The target is profilin, a small actin-binding protein, from the sedge Rhynchospora pubera. The site lies where its N-terminal and C-terminal helices come together, and includes the neighbouring loops and chain ends. The binder is a nanobody, with three variable loops called CDR1, CDR2 and CDR3.

Target sequence: MSWENYVQWSLIDPGLTSAAIVGHDGNLFAASQSFSYDKEEIQAILPGLEDPDTLMGKSISLGGTQYSIIKSDRAMVIGAAGSKGVCITKTTQAFIIGICDKPVGVGKCSAIVEKLANHLIEMGL

Starting nanobody: QLQLVESGGGLVQAGGSMRLSCAASRNVRYFLVGWHRQAPGKQRELVAKILLDSTKYADSVKGRFTISRDNTKNTVYLQMNSLKVEDTAVYYCAAFDPRRDREYWGQGTQVTVSS

This is the structural model for those sequences.
């Protein structure tokens, strides 16, 4: 068992299309097989993830998809690209990135991501 | 350091029931905990796992086996019902500590299902 099992059981199996857990420096802890990790994309979004108010009215690129930011605060960063959504939240040591597609919307995506985030925060992660 | 100790294995007739216990040396509430098994000549396979309120089962045991935990006793259980000869294996408890990025294993307990 590994960090990949956390991604699979806590993020993908509940309904997300792809997901990753990355450190605050952008290093990959784990990702679903479906998640397209790109170091340049991750590094480019880190400043906004650390200061989410700065992302409002902007977009972020992940896996070659550009998501328009619809909510961005310290609780959650939410973006949309057609039927796809992205939800990102910060824990003590990581960012949890969840990507959804219909029938799963950003409401359920954010709930799934938040549940794992709360779990990790309780462990100091 | 986390220690895991399995108990409850043994010989049982097909159609019978058995409960395995995995006693952890400390609180594993937030750990990913699972039961694995290895039959002779086969690779070790996941049987069931639990993370918080979520459980998952291999297709071969779904509806017959139940994983549960008692966090007040630091113990994870595997209830095995309607046992089949093909359930014969050594059963291992494993726990993943995400803080240390480390997996811990018990010694295993033999389950033998006779016809």
């Amino acid at each position: 068992m590994s960090w990949e099992n956390y991604v699979q059981w806590s993020l993908i199996d509940p309904g997300l299309t792809s997901a990753a857990i990355v450190g605050h420096d952008g290093n990959l802890f784990a990702a679903s097989q479906s998640f397209s990790y790109d170091k340049e994309e991750i590094q480019a979004i880190l400043p906004g993830l650390e200061d989410p108010d700065t992302l409002m009215g902007k977009s972020i690129s992940l896996g070659g998809t550009q998501y328009s930011i619809i909510k961005s605060d310290r609780a959650m960063v939410i973006g949309a690209a057609g039927s796809k959504g992205v939800c990102i939240t910060k824990t003590t040591q990581a960012f949890i990135i969840g990507i959804c597609d219909k029938p799963v919307g950003v409401g359920k995506c954010s709930a799934i991501v938040e549940k794992l985030a709360n779990h990790l925060i309780e462990m100091g992660l | 350091q986390l220690q895991l100790v399995e108990s409850g294995g043994g010989l049982v007739q097909a159609g019978g029931s058995m409960r395995l216990s995995c006693a952890a040396s400390r609180n594993v509430r937030y750990f990913l905990v699972g039961w694995h098994r290895q039959a002779p000549g086969k690779q070790r396979e996941l049987v069931a796992k639990i993370l918080l309120d979520s459980t998952k089962y291999a297709d071969s045991v779904k509806g017959r086996f139940t994983i549960s935990r008692d966090n007040t006793k630091n113990t994870v259980y595997l209830q095995m019902n309607s046992l089949k000869v093909e359930d014969t294996a050594v059963y291992y408890c494993a726990a993943f500590d995400p803080r240390r990025d480390r997996e811990y294993w018990g010694q295993g307990t033999q389950v033998t299902v006779s016809s």

Residues are numbered sequentially along each chain, not by an antibody scheme. Every structure and binding outcome here comes from computational prediction, and none is measured. Each design is built on the best design so far and compared with it.

Should we worry that F31P might wreck binding? No, it is predicted to enhance it. The binder's Phe31, in CDR1, only grazes target Tyr6, whereas proline rests against target Tyr6, His119 and Met123. Binder Lys49 also reaches target Met1, although binder Tyr30 loses its backbone hydrogen bonds to target Tyr6 and His119 and its packing against the latter. The compact, rigid proline may seat the loop well enough to outweigh those losses. We carry F31P forward.

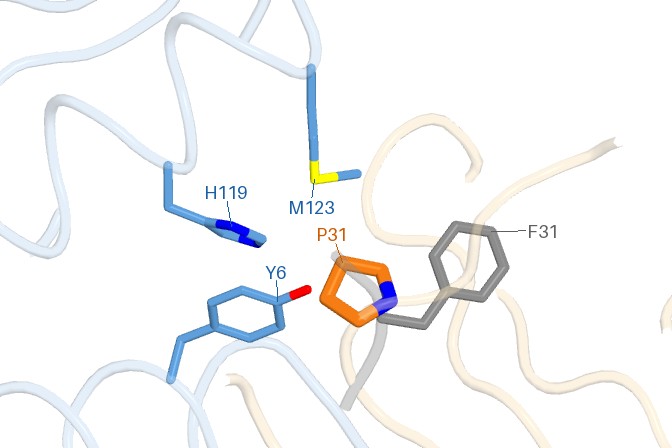
F31P is shown with the old side chain in gray, the new one in orange, and target Tyr6, His119 and Met123 in blue. In every panel, a dashed line is a polar contact in that particular model; a bond that most other predictions lack is treated as absent in the text.

Can you tell whether P98L loses or gains affinity? It loses a great deal of predicted affinity. The binder's Pro98, in CDR3, lies against target Trp3, Met123 and Leu125 and makes a backbone hydrogen bond to that tryptophan. With leucine, the nanobody cannot be placed reliably. Proline's ring probably holds the backbone in the shape these contacts need, so it stays.

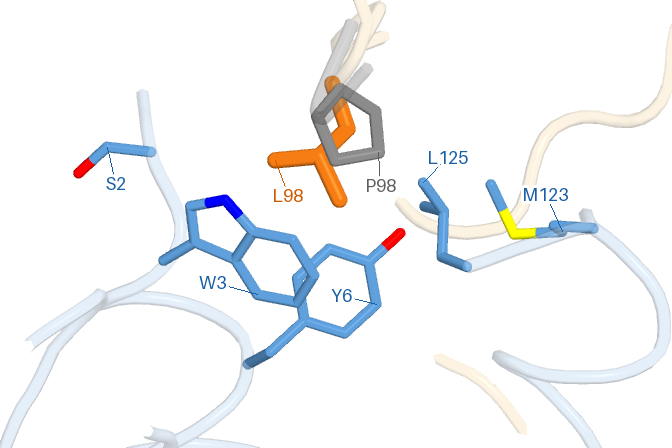
P98L is shown with target Trp3, Tyr6, Met123 and Leu125.

Is there any binding penalty from L51F? Yes, a penalty is predicted. The binder's Leu51, in CDR2, touches target Tyr6 and Trp9. Phenylalanine keeps both and adds target Ser10 and Leu116, while binder Pro98 picks up target Tyr6. The added contacts do not explain the decline, though the larger ring may fit awkwardly. We keep leucine.

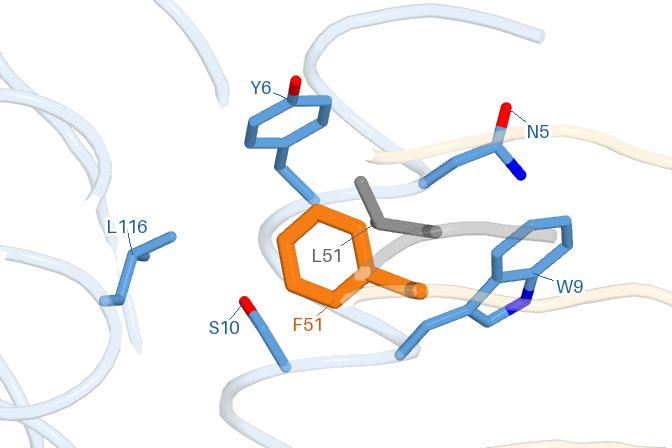
L51F is shown with target Tyr6, Trp9, Ser10 and Leu116.

Does binding rise after L32D+D101M? No, predicted binding falls sharply, and no trustworthy complex emerges. Beforehand, the binder's Leu32 in CDR1 nestles against target Met1, Asn5 and Tyr6, while its Asp101 in CDR3 hardly meets target Trp3. Burying a charge in place of leucine is a plausible cost, but this design cannot separate the mutations. Both are dropped.

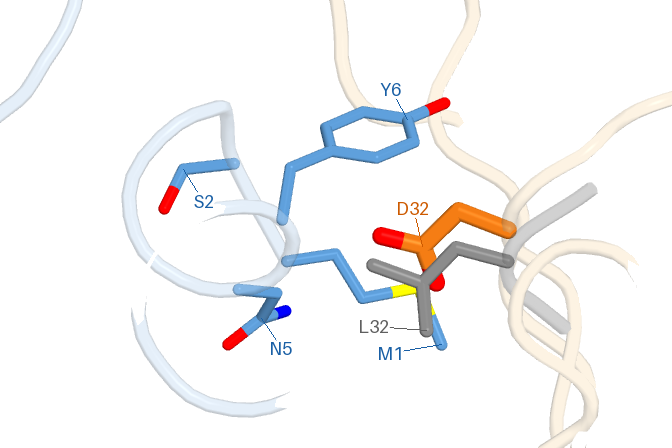
L32D is shown with target Met1, Ser2, Asn5 and Tyr6.

Which direction does binding move with A95I? Downward, in the prediction. At this binder position near the base of CDR3, alanine and isoleucine alike only brush target Met1, but binder Lys49 loses its contact with that methionine. The bulky, branched side chain may disturb the surrounding packing. Alanine stays.

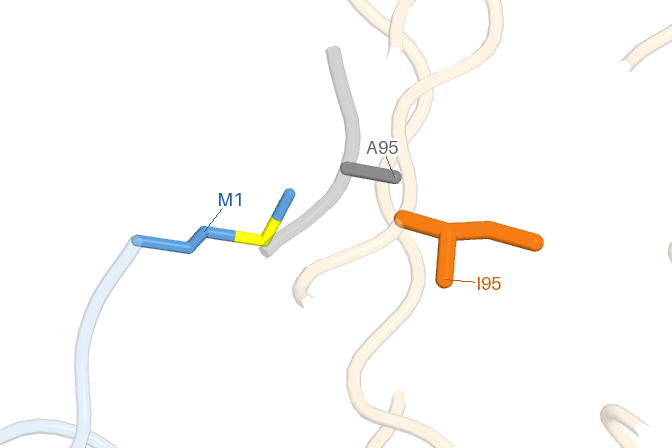
A95I is shown with target Met1.

Need we worry about what F96Y does to binding? Yes, binding is predicted to worsen. The binder's Phe96, in CDR3, sits against target Met1, Ser2, Trp3 and Tyr6. Tyrosine retains these contacts and adds a hydrogen bond to the backbone of target Trp3. A hydroxyl must shed water to enter an interface, and the new bond may not repay that cost. We keep phenylalanine.

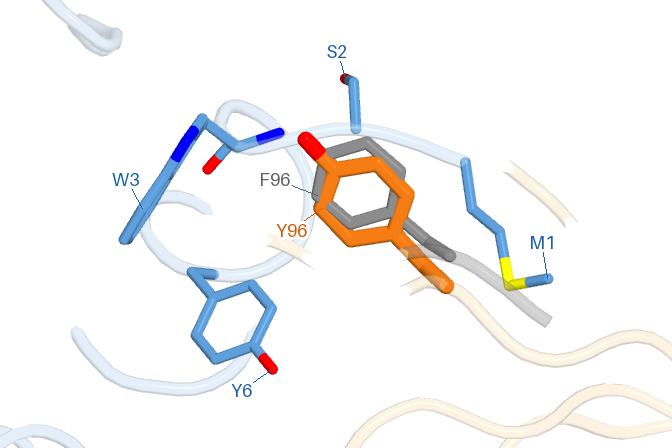
F96Y is shown with target Met1, Ser2, Trp3 and Tyr6.

Would you say D53M loses or gains affinity? It loses predicted affinity. The binder's Asp53, in CDR2, forms a salt bridge with target Lys115, whereas methionine finds no lasting partner. Elsewhere, binder Leu51 and Ser54 gain contacts with target Asn5 and Trp9, respectively, while binder Pro31 and Pro98 lose theirs with target His119 and Met123. Either the missing charge pair or the shifted packing could be responsible. Aspartate stays.

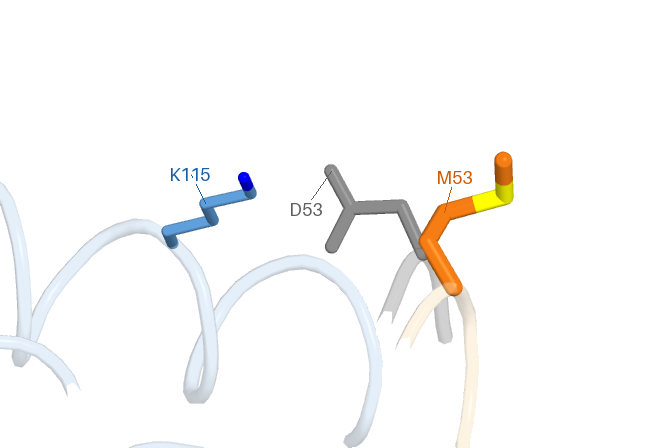
D53M is shown with target Lys115.

Does L32Y carry any binding penalty? Yes, a heavy one is predicted. Leucine at this binder position fits against target Met1, Asn5 and Tyr6, but tyrosine yields no dependable bound arrangement. Together with the earlier design containing aspartate here, this suggests a space suited to a medium-sized, nonpolar side chain. We keep leucine.

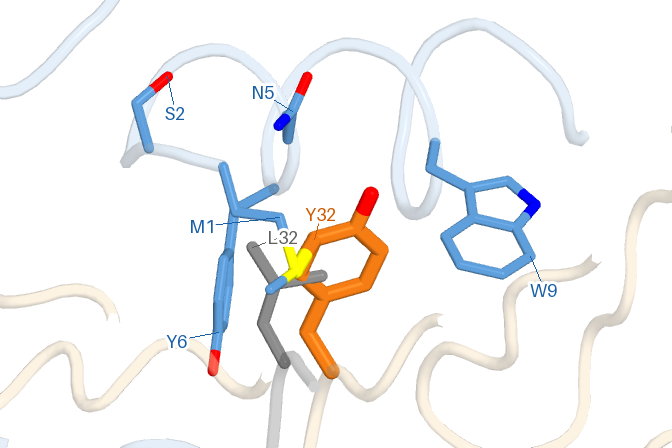
L32Y is shown with target Met1, Asn5, Tyr6 and Trp9.

Will binding rise after L52F? Yes, it is predicted to rise greatly. The binder's Leu52, in CDR2, touches only target His119, while phenylalanine spans target Tyr6, Leu116 and His119. Its broad ring probably helps by packing against both helices at once. Binder Ser54 also gains target Trp9. The improvement comes even though binder Asp53 loses its salt bridge to target Lys115, and binder Pro31 and Pro98 part from target His119 and Met123, respectively. L52F joins F31P in the best design so far.

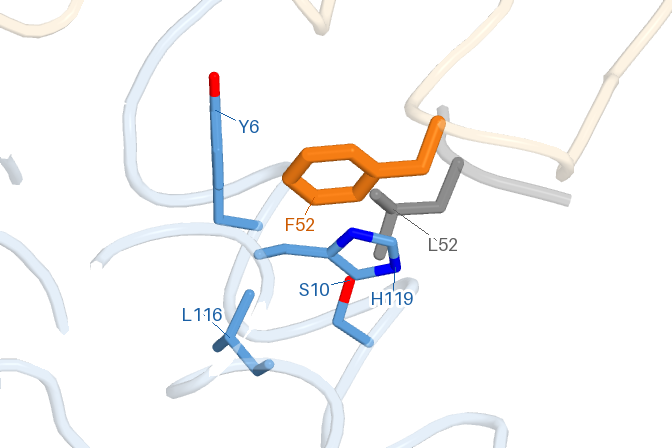
L52F is shown with target Tyr6, Ser10, Leu116 and His119.

Which way does binding move with S54V? Predicted binding stays about level. Serine and valine at this CDR2 position both lean on target Trp9. Binder Leu32 gains a contact with that tryptophan, and binder Asp53 recovers its salt bridge to target Lys115, yet these additions bring no clear benefit. Serine remains in the best design so far.

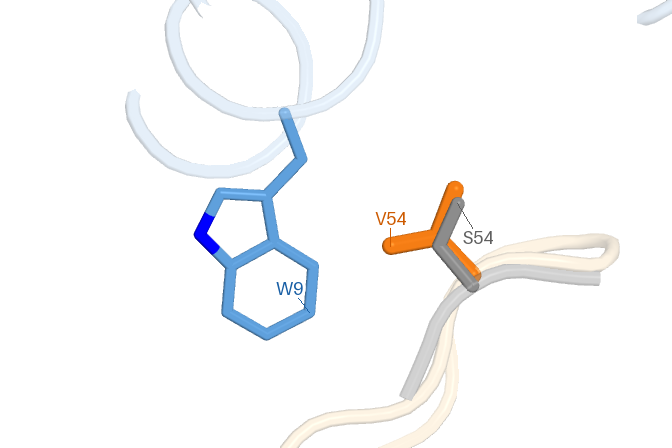
S54V is shown with target Trp9.

Should P98L concern us now that the binder carries Phe52? Yes, binding is again predicted to worsen severely. Proline here supplies a backbone hydrogen bond to target Trp3 and packing against target Trp3 and Leu125, while leucine leaves the nanobody's placement uncertain. Better packing in CDR2 apparently cannot make up for losing this proline in CDR3, so the mutation is dropped.

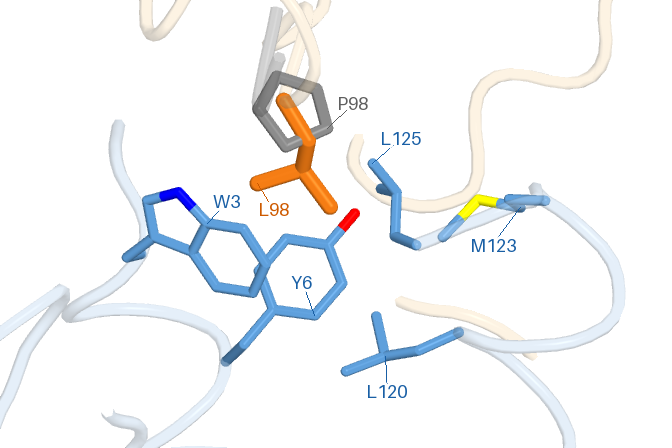
P98L is shown with target Trp3, Tyr6, Leu120, Met123 and Leu125.

Does R29V lose or gain affinity against the best design so far? Neither, as predicted affinity is about the same. The binder's Arg29, in CDR1, only skims target Met123, and so does valine. This position seems too peripheral for the change in charge and length to matter much. We keep arginine.

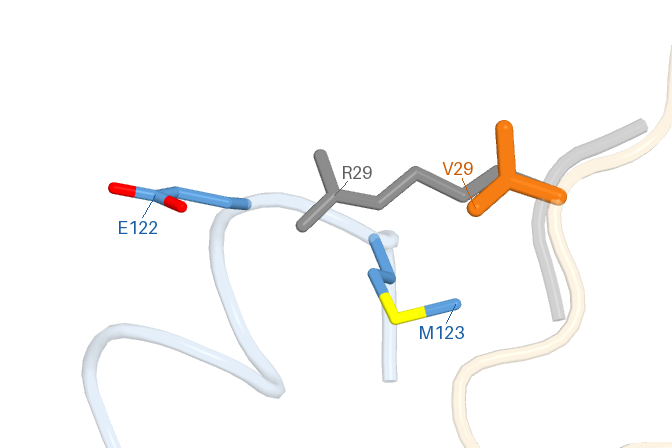
R29V is shown with target Glu122 and Met123.

Any binding penalty from F96M? Yes, the computed penalty is large. Where the binder's phenylalanine meets target Met1, Ser2, Trp3 and Tyr6, methionine holds only Ser2. Binder Leu32 also loses target Met1 and Tyr6, and binder Lys49 loses target Met1. Since tyrosine fares poorly too, the position appears to need a flat aromatic ring without a polar tip. Phenylalanine stays.

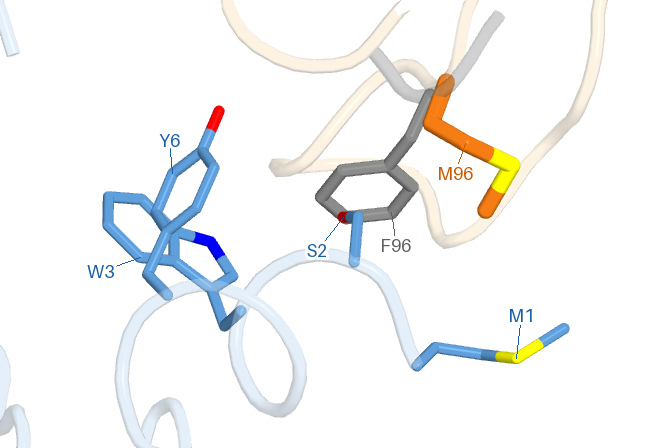
F96M is shown with target Met1, Ser2, Trp3 and Tyr6.

Does binding rise after S54M+A94G? Yes, it is predicted to rise. The binder's Met54 keeps serine's contact with target Trp9 and extends to target Ser10. At the base of CDR3, glycine has as little contact with target Met1 as alanine does, but the binder's framework residue Trp105 now settles against that methionine. Binder Met54 may offer a reach that valine lacks, and removing alanine's methyl group may make room nearby. Neither mutation is tested alone, so neither can take the credit. We carry both forward.

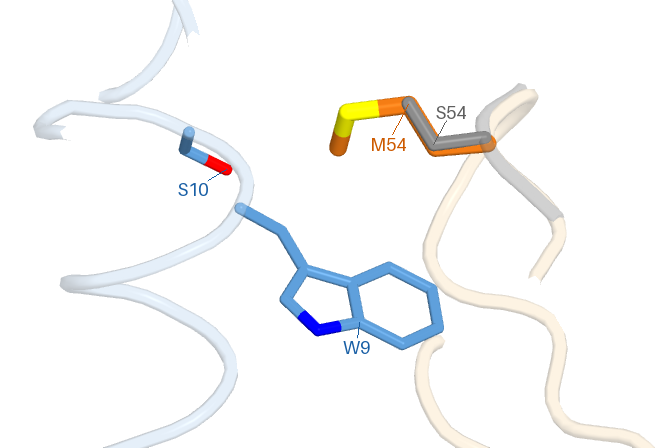
S54M is shown with target Trp9 and Ser10.

In which direction does G94Y+P98L move binding? Steeply downward, by prediction, with no reliable bound structure. Beforehand, binder Gly94 scarcely reaches target Met1, while binder Pro98 hydrogen-bonds through its backbone to target Trp3 and lies against target Trp3 and Leu125. P98L is very damaging alone in earlier designs and could account for this result, leaving the tyrosine's effect unknown. Neither is kept.

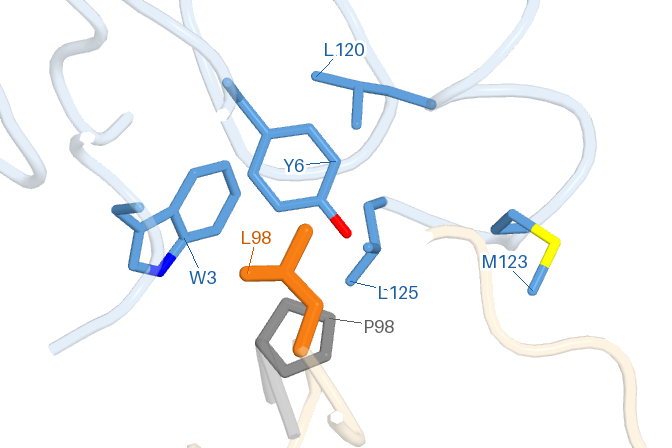
P98L is shown with target Trp3, Tyr6, Leu120, Met123 and Leu125.

Is there reason to worry about L51M+D101L? Yes, binding is expected to be much weaker. The binder's Met51 keeps leucine's contacts with target Tyr6 and Trp9 and adds target Asn5, but binder Leu32 loses target Tyr6. Binder residue 101 makes only glancing contact with target Trp3 either way. Methionine may disturb its neighbours, or aspartate may help shape CDR3, and we cannot tell which matters. Both mutations are dropped.

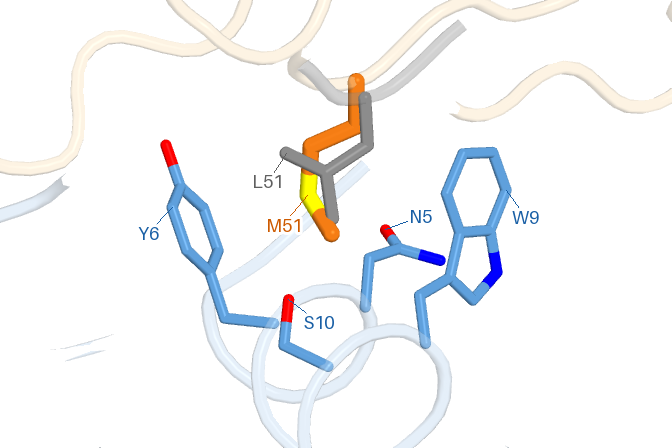
L51M is shown with target Asn5, Tyr6, Trp9 and Ser10.

Do you expect binding to rise after K56V? It is predicted to fall. The binder's Lys56, in CDR2, lies against target Trp9 and forms a salt bridge with target Asp13. Valine preserves the packing but cannot pair with the acid, which probably explains the decline. Lysine stays.

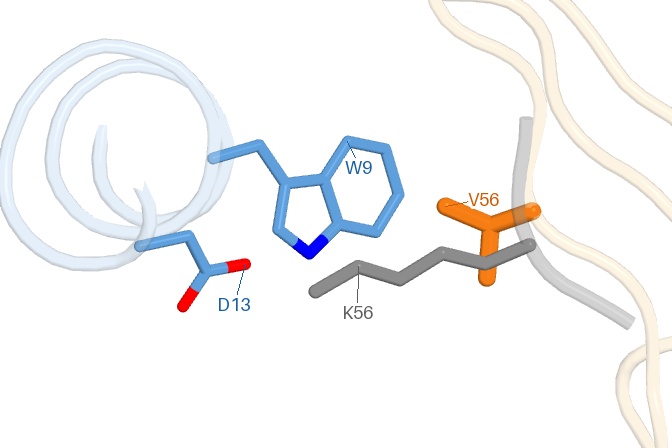
K56V is shown with target Trp9 and Asp13.

The best design overall is F31P+L52F+S54M+A94G. It is predicted to bind far better than the starting nanobody, and its interface is modelled with confidence.

Final sequence: QLQLVESGGGLVQAGGSMRLSCAASRNVRYPLVGWHRQAPGKQRELVAKILFDMTKYADSVKGRFTISRDNTKNTVYLQMNSLKVEDTAVYYCGAFDPRRDREYWGQGTQVTVSS

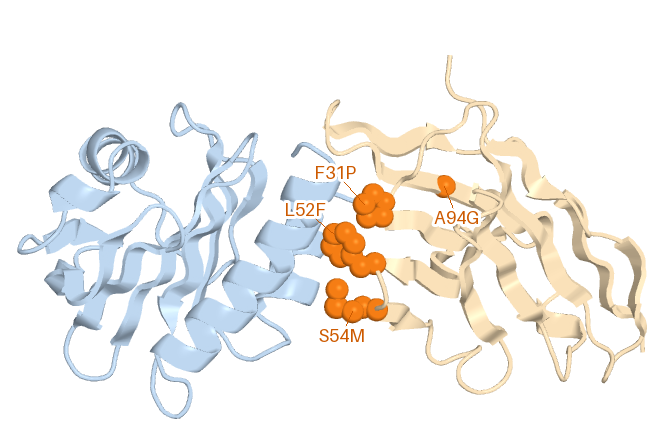
The whole final complex is shown with the target in pale blue, the binder in pale orange, and side chains that differ from the start as orange spheres.

What, then, does this profilin want from a binder? The predictions favor closely fitted, mostly nonpolar packing around target Met1, Trp3, Tyr6 and Trp9, extended onto the C-terminal helix. On the binder, that means a compact proline at 31 against target Tyr6 and Met123, and a phenylalanine at 52 linking target Tyr6 with Leu116 and His119. It also means medium-sized leucines at 32 and 51, a plain aromatic ring at 96, and proline at 98 with its backbone hydrogen bond to target Trp3. A positive side chain at binder position 56 suits target Asp13, and binder Met54 and Gly94 are favored as a pair.

The predictions argue most strongly against replacing the binder's Pro98 with leucine, Leu32 with tyrosine, or Phe96 with methionine. They also disfavor extra bulk at 51 or 95, a hydroxyl on the ring at 96, and the nonpolar replacements tried for binder Asp53 and Lys56. An added contact or hydrogen bond is not enough by itself to improve predicted binding, which seems to depend on how well each side chain's size, shape and polarity suit its place.